Nanobody substitutions against a DUF5329 domain-containing protein

The nanobody covered a helical face, the neighbouring strands and nearby loops of its target, a DUF5329 domain-containing protein from a Deltaproteobacteria bacterium. This surface mixed positively charged arginine and lysine side chains with small polar residues and with tyrosine, leucine and alanine. All structures and effects described here came from computation, and none was measured in an experiment.

Target sequence: MKNLTIATFWLFLLFAASSSLYAESPAVEKQKIEALIKQVSDLKEAKFIRNGSTYEVSSALRLLHGKWDANAAEIKTARDFIDKIASVSGTSGKPYLIRFKDGREITSREYLLAELQKLEP

Starting nanobody: QVQLQESGGGLVQAGGSLTLSCAVSGLTGSIDAMGWFRQAPGKEREFVAAISWSGGSTYYTDSVKGRFTISRDNAKNTVFLQMNSLKPEDTAVYYCAADFFIPPENVGRSDEYDYWGQGTQVTVSS

Backbone model:
């Protein structure tokens, strides 16, 4: 009885501490998402590829903002934004691609995760 | 949270008319494109009609031109499909679709639409 209670208390403390290590404040996470969107907007010469169709960056920004606004309740972190909004077509499941001026292509997810890493020490 | 709901389907005699409607709820942003697609048994889903804000126009597949009219009520984020001169080959499940941005040349591509309704059955008897 007493030993079980002590073990339950320690497990609860470990769980609570682990939870706090994974989350920044909502304002900080929103700032990260806005910084990621800014990085995309600064890609003036790049193209956004959705389901094999080429989009101008301005069109991609409209799409990302619309999806974010529609799913705001589910987006708590910058990683949520990348995974749930900016990575794949909702219908086809195909990854979004970014084609740079030099012709190099990477997934939107790969690009944004790399940019997010620069924002998080 | 974004939901599309079709209504207005049913059974109609050839030559008759139906009006389908599609209401969008759960939005905080503006829809740029709304469209209708249909799927007959054993066939692939096909484009019927779309309306595009960024394109400033309406779009139709050839087999429905002159018979179907798409329109919208922007105040309610609702799109309508008026179907006149219905034929047995118009029998299908009709799906409403929407997206926040589609280039006008792509409004007929189903993989460009991220939001879909559950569908409404239209049956045209001979």
């Amino acid at each position: 009885m007493k030993n079980l209670t002590i073990a339950t208390f320690w497990l609860f403390l470990l769980f609570a501490a682990s939870s706090s290590l994974y989350a920044e404040s909502p304002a900080v996470e929103k700032q990260k998402i806005e910084a990621l969107i800014k990085q995309v907007s600064d890609l003036k010469e790049a193209k956004f590829i959705r389901n094999g169709s080429t989009y101008e960056v301005s069109s991609a920004l409209r799409l990302l903002h619309g999806k974010w606004d529609a799913n705001a309740a589910e987006i708590k972190t910058a990683r949520d934004f990348i995974d749930k909004i900016a990575s794949v077509s909702g219908t086809s499941g195909k990854p979004y691609l970014i084609r740079f001026k030099d012709g190099r292509e990477i997934t939107s997810r790969e690009y944004l995760l790399a940019e997010l890493q620069k924002l998080e020490p | 949270q974004v939901q599309l709901q079709e209504s207005g389907g049913g059974l109609v005699q050839a030559g008759g008319s139906l009006t389908l409607s599609c209401a969008v709820s759960g939005l905080t942003g503006s829809i740029d494109a709304m469209g209708w697609f249909r799927q007959a048994p054993g066939k692939e889903r096909e484009f019927v009609a779309a309306i595009s804000w960024s394109g400033g126009s309406t779009y139709y597949t050839d087999s429905v031109k002159g018979r179907f009219t798409i329109s919208r009520d922007n105040a309610k984020n609702t799109v309508f499909l008026q179907m006149n001169s219905l034929k047995p080959e118009d029998t299908a499940v009709y799906y409403c679709a929407a997206d926040f941005f589609i280039p006008p040349e792509n409004v007929g591509r189903s993989d460009e639409y991220d939001y879909w309704g559950q569908g409404t059955q239209v049956t045209v008897s001979s």

Residues were numbered sequentially along each chain, without an antibody numbering scheme. The nanobody initially made most of its contacts through CDR3, its third binding loop. Each variant was built on, and compared with, the baseline, meaning the best design up to that point.

The first substitution, Y to H at position 113 in CDR3, reduced predicted binding. The backbone of Y113 had hydrogen-bonded to target T91, and the variant could not be placed reliably on the target. Histidine has the same backbone, so that bond alone did not explain the loss.

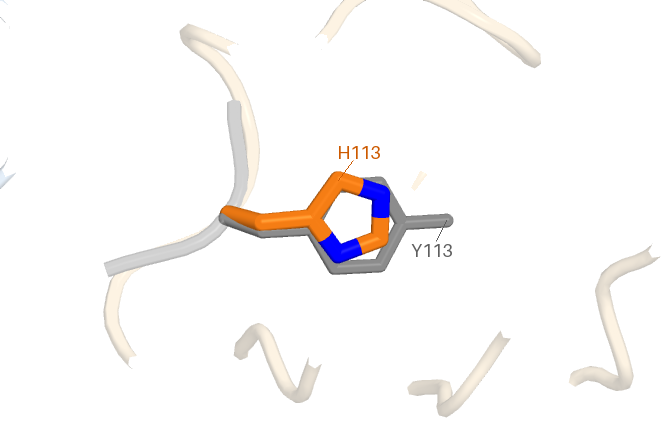
Y to H at position 113, overlaid on the baseline pose with the old side chain gray and the new one orange; target residues, blue in other close-ups, are too distant to appear. These views use one predicted model apiece and draw its polar contacts as dashes; only those that persist from model to model count as bonds in the text.

Changing D to S at position 99 was predicted to impair binding. D99 had formed a salt bridge with target R50, and no dependable pose emerged with serine. A neutral hydroxyl probably could not replace that charge pairing.

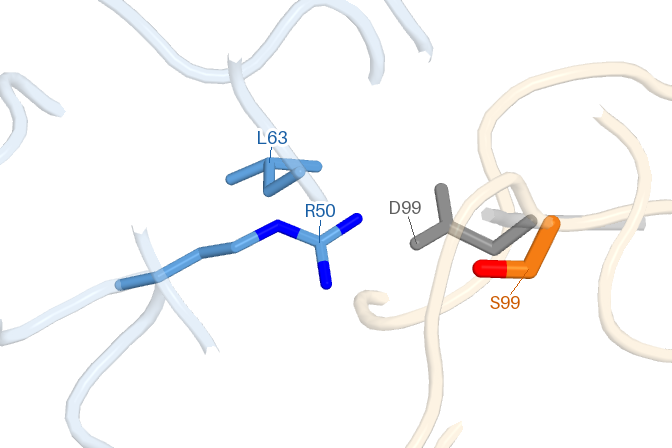
D to S at position 99, with target R50 and L63.

With Y to D at position 113, predicted binding was reduced. The binding geometry became uncertain, as it had with histidine. Tyrosine may have helped hold the loop in shape near target T91, although the contacts did not establish this.

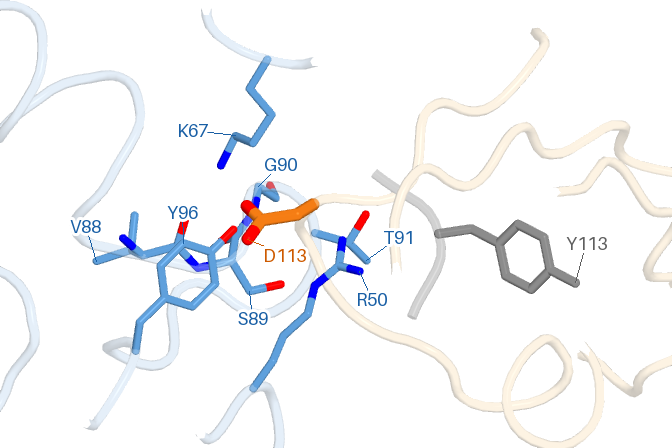
Y to D at position 113 on the baseline pose, with target residues including R50, G90 and T91.

The next variant combined P to W at position 103 with E to T at position 112, and predicted binding fell. P103 had rested against target Y55, while E112 had hydrogen-bonded to that tyrosine and, through its backbone, to target R50. No reliable pose remained. The bulky tryptophan, the shorter threonine or both could have upset the fit along the strands.

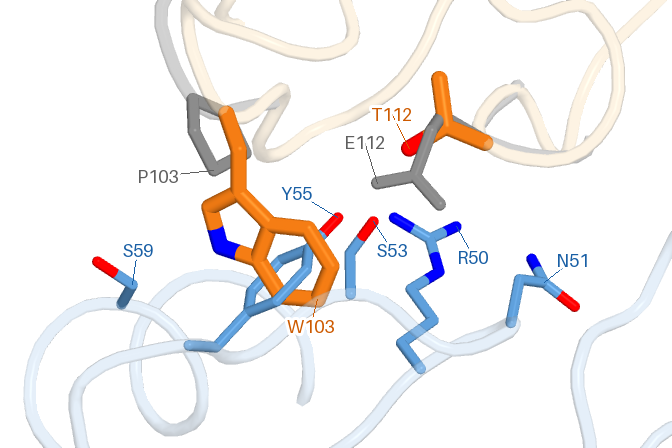
P to W at position 103 and E to T at position 112 on the baseline pose, near target R50 and Y55.

Pairing A to W at position 33 with R to D at position 109 left predicted binding essentially unchanged. Position 33, in CDR1, had no lasting target contact in either form. R109's hydrogen bonds to target S53 and the target N51 backbone disappeared, perhaps offset by a new salt bridge between binder E112 and target R50. Neither substitution was kept.

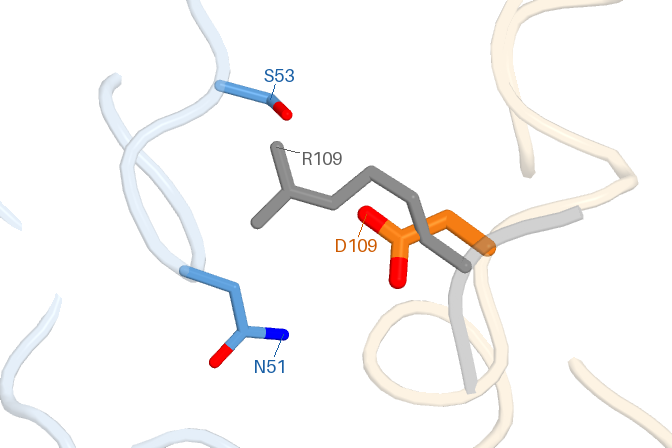
R to D at position 109, with target N51 and S53.

After D to S at position 111, predicted binding was about the same, and the baseline stood. Serine kept the backbone hydrogen bond to target N51 but lost the packing against it, while binder E112 gained a hydrogen bond to target S53. The aspartate side chain appeared dispensable.

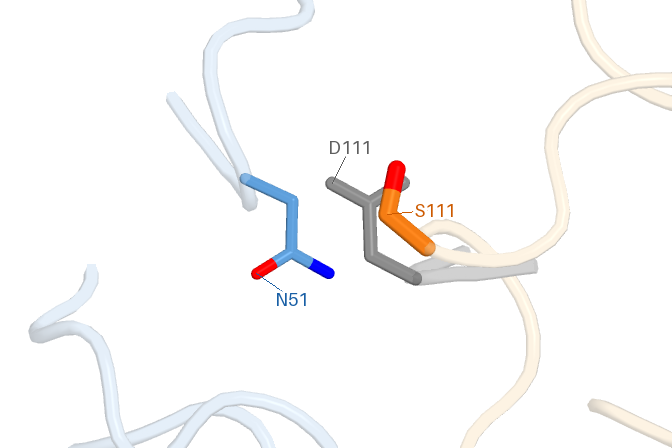
D to S at position 111, with target N51.

Together, D to E at position 111 and Y to N at position 113 were predicted to impair binding. The original residues had used their backbones to bond to target N51 and T91, respectively, and the variant had no well-defined placement. This matched the earlier losses on replacing Y113, though E111 may have contributed.

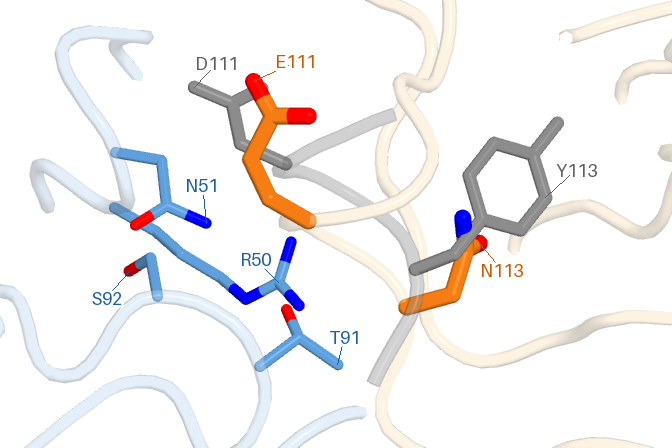
D to E at position 111 and Y to N at position 113, near target N51 and T91.

A variant with D to M at position 32 and S to R at position 54 showed no clear change in predicted binding and was set aside. D32's salt bridge to target R62 was lost, as was the faint contact that S54, in CDR2, made with it. In possible compensation, binder W53 packed against that arginine, the binder I31 backbone hydrogen-bonded to it, and binder S30 bonded to target D69.

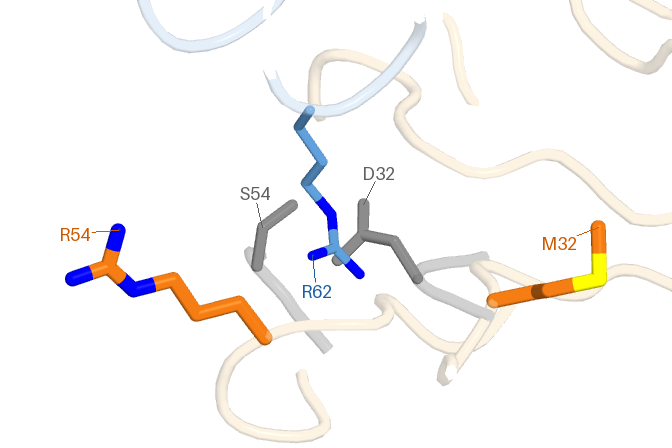
D to M at position 32 and S to R at position 54, with target R62.

Substituting F to L at position 100 and Y to M at position 115 lowered predicted binding. F100 had lain against target G66, K67 and A70 on the helix, which Y115 only grazed. Glycine and alanine leave room for a flat ring, which leucine may have filled less well. However, the variant's pose was uncertain and neither substitution was tested alone.

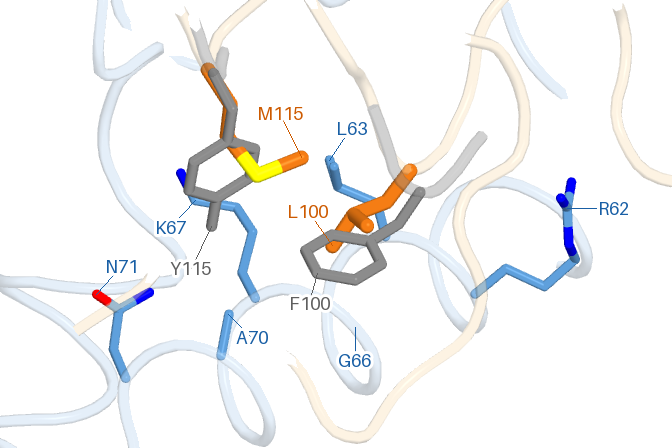
F to L at position 100 and Y to M at position 115, near target G66, K67 and A70.

On its own, E to Q at position 112 greatly improved predicted binding. Glutamine kept the hydrogen bonds to target R50 and Y55 and added one to the target R50 backbone. Its amide has about the reach of glutamate but can also donate a hydrogen bond, which plausibly suited this strand. Elsewhere, binder S54 and D114 gained hydrogen bonds to target R62 and T91, respectively, while binder N106 lost its bond to target S53. This variant replaced the starting design as the baseline.

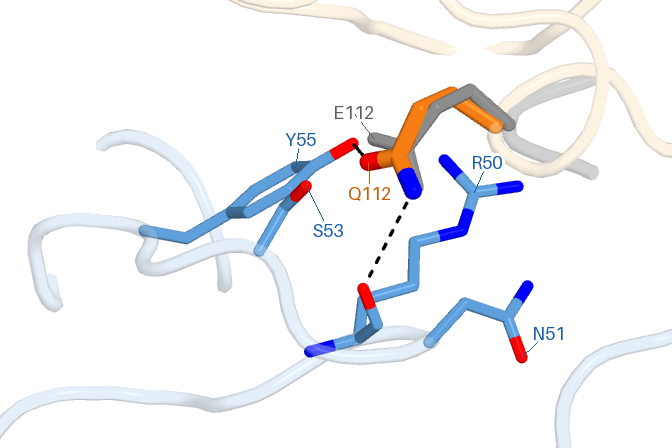
E to Q at position 112, with target R50, N51, S53 and Y55.

Making F to Y at position 101 along with N to L at position 106 was predicted to improve binding, and both were carried forward. Y101 preserved the packing on target S59 and R62, reached target L63, and made a backbone hydrogen bond to target R50. L106 settled against target S53 and Y55, which asparagine had only brushed. Broader packing seemingly outweighed the loss of contacts from binder R109 and D111 to target N51, though each substitution's share was unknown.

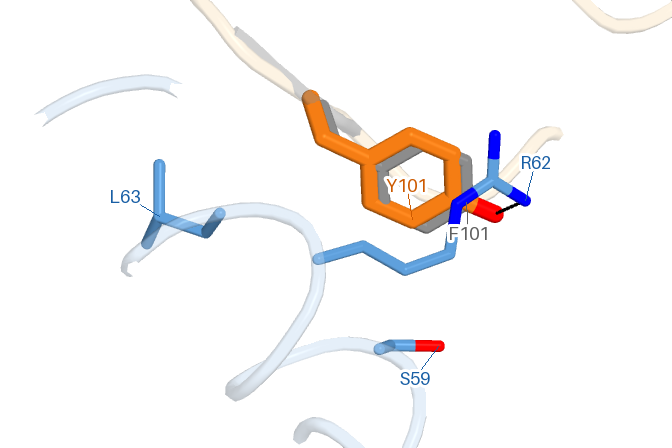
F to Y at position 101, with target S59, R62 and L63.

With F to Q at position 100 and D to N at position 111, predicted binding dropped sharply. F100 had covered target L63, G66, K67 and A70, and the D111 backbone had bonded to target N51. The variant gave no trustworthy pose. Since position 111 had tolerated serine earlier, losing the ring was the likelier cause.

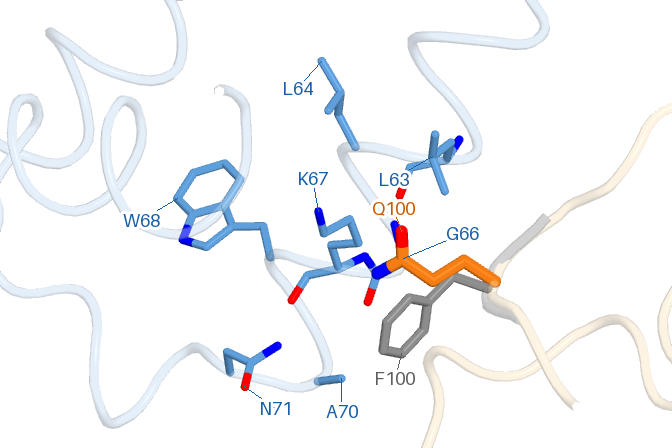
F to Q at position 100 on the baseline pose, near target L63, G66, K67 and A70.

The combination of D to G at position 32 and S to D at position 54 reduced predicted binding. D54 formed a salt bridge with target R62 in place of serine's hydrogen bond, but position 32 lost its slight contact with that arginine and binder S30 stopped packing on target G66. Glycine may have loosened CDR1 by more than the new charge pair could repay.

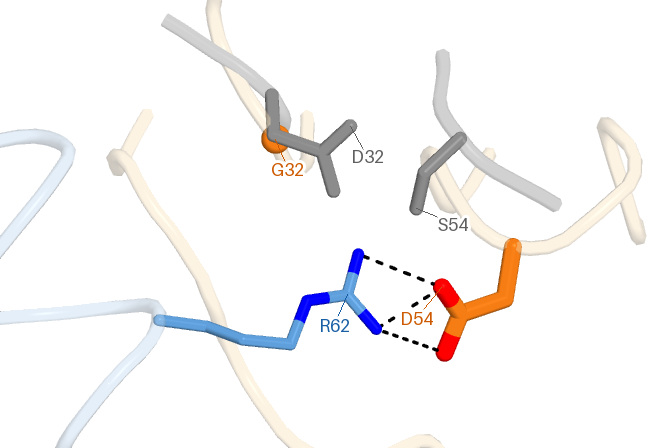
S to D at position 54 and D to G at position 32, with target R62.

Next, F to R at position 100 with P to A at position 103 was predicted to impair binding severely. The original residues had packed on the target helix and target Y55, respectively, and the variant could not be positioned with confidence. Arginine may have been repelled by target K67, while alanine would have lacked proline's rigidity.

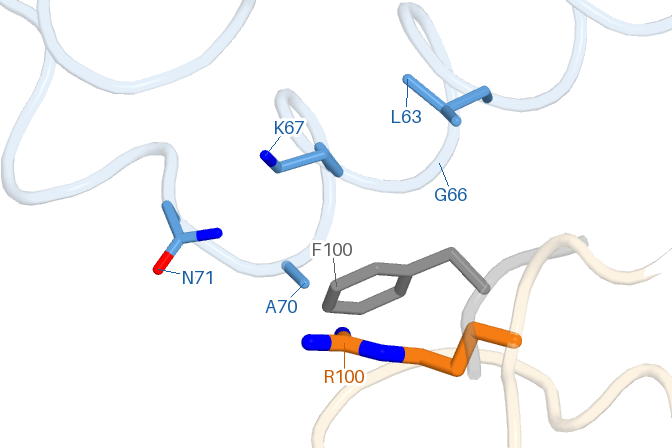
F to R at position 100, near target L63, G66, K67 and A70.

When A to T at position 33 was joined by D to T at position 114, predicted binding improved, making this the baseline. Position 33 still had no stable target contact. T114 kept a hydrogen bond to target T91 but gave up aspartate's other contacts, including those with target G90 and the salt bridge to target R50. Binder P103 gained packing on target S59, and binder Q112 exchanged a bond to target R50 for one to the target N51 backbone, while binder R109 and D111 lost hydrogen bonds. These mixed changes did not readily explain the gain.

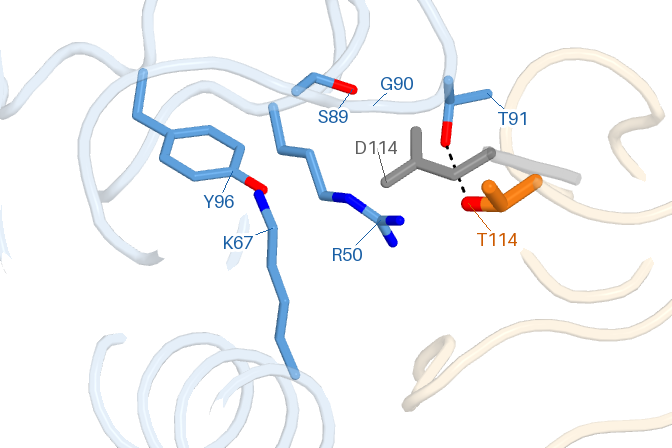
D to T at position 114, near target R50, G90 and T91.

Introducing D to Q at position 32 and I to G at position 102 greatly reduced predicted binding. D32 had only skimmed target R62, and I102 target R50 and Y55, yet no convincing pose remained. Such light contacts hardly accounted for the loss, and glycine may instead have made CDR3 too flexible.

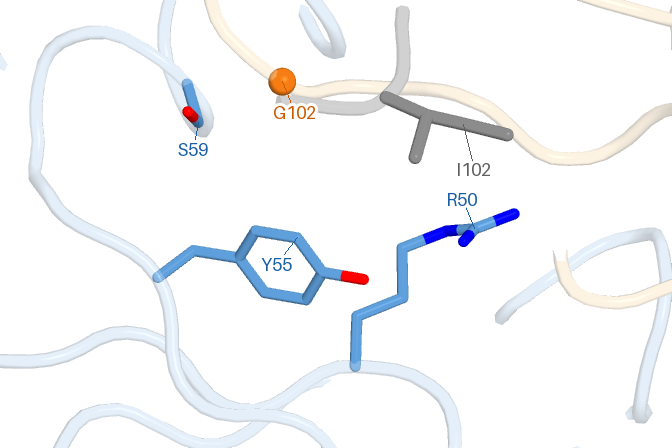
I to G at position 102, with target R50, Y55 and S59.

For F to D at position 100 with R to Q at position 109, predicted binding was much weaker. The nanobody shifted, and D100 traded the ring's helix packing for salt bridges with target R50 and K67 and hydrogen bonds to target S89 and G90. Q109 bonded to target S53, which arginine had scarcely touched. These polar gains apparently could not replace the ring, the lost packing on target S59 and the lost bond from binder S54 to target R62.

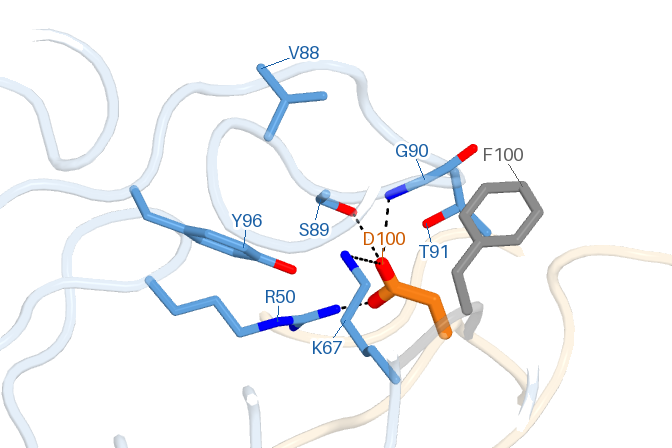
F to D at position 100, with the old binder laid onto the new pose, near target R50, K67 and S89.

Combining F to Q at position 100 with Q to N at position 112 strongly reduced predicted binding. The pose moved again, with Q100 leaving the helix to hydrogen-bond to target R50 and Y96. The shorter N112 bonded to target R50 and Y55 but no longer to target N51 or S53. Every variant lacking F100 had fared worse, which pointed to the ring, although each also carried another substitution.

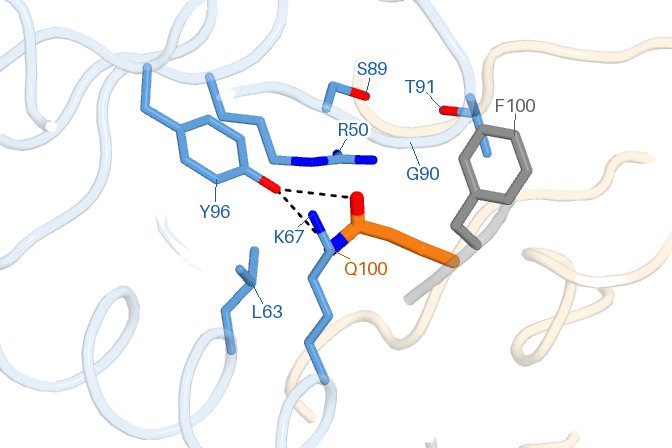
F to Q at position 100, with the old binder laid onto the new pose, near target R50, L63 and Y96.

The best design carried A to T at position 33, F to Y at position 101, N to L at position 106, E to Q at position 112 and D to T at position 114. Its interface was modelled with confidence, and its predicted binding was greatly improved over the start.

Final nanobody: QVQLQESGGGLVQAGGSLTLSCAVSGLTGSIDTMGWFRQAPGKEREFVAAISWSGGSTYYTDSVKGRFTISRDNAKNTVFLQMNSLKPEDTAVYYCAADFYIPPELVGRSDQYTYWGQGTQVTVSS

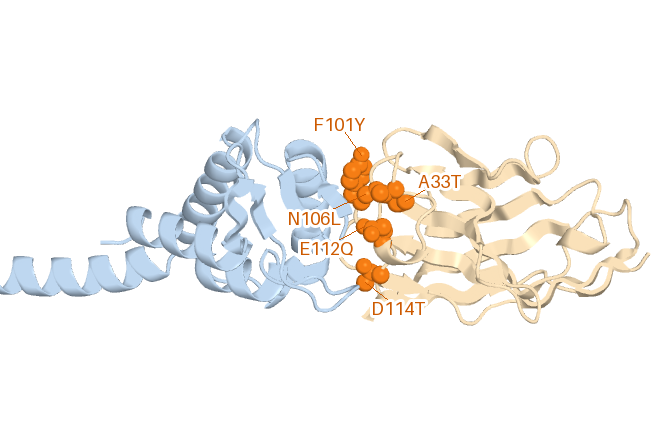
The final complex, with the target pale blue, the binder pale orange and side chains that differ from the start as orange spheres.

Overall, the predictions favored a CDR3 that packed across both helix and strands. Aromatic rings at binder positions 100 and 101 covered the helix from target S59 to A70, while proline at 103 and leucine at 106 lay against target Y55. The preferred polar residues were aspartate at 99, paired with target R50, and neutral glutamine at 112, the clearest single gain. Threonine at 114 and serine at 54 supplied hydrogen bonds to target T91 and R62. The predictions argued against replacing binder D99, F100 or Y113 and, less directly, against glycine at 32 or 102. Despite the target's positive charges, they did not reward new salt bridges that came at the expense of packing.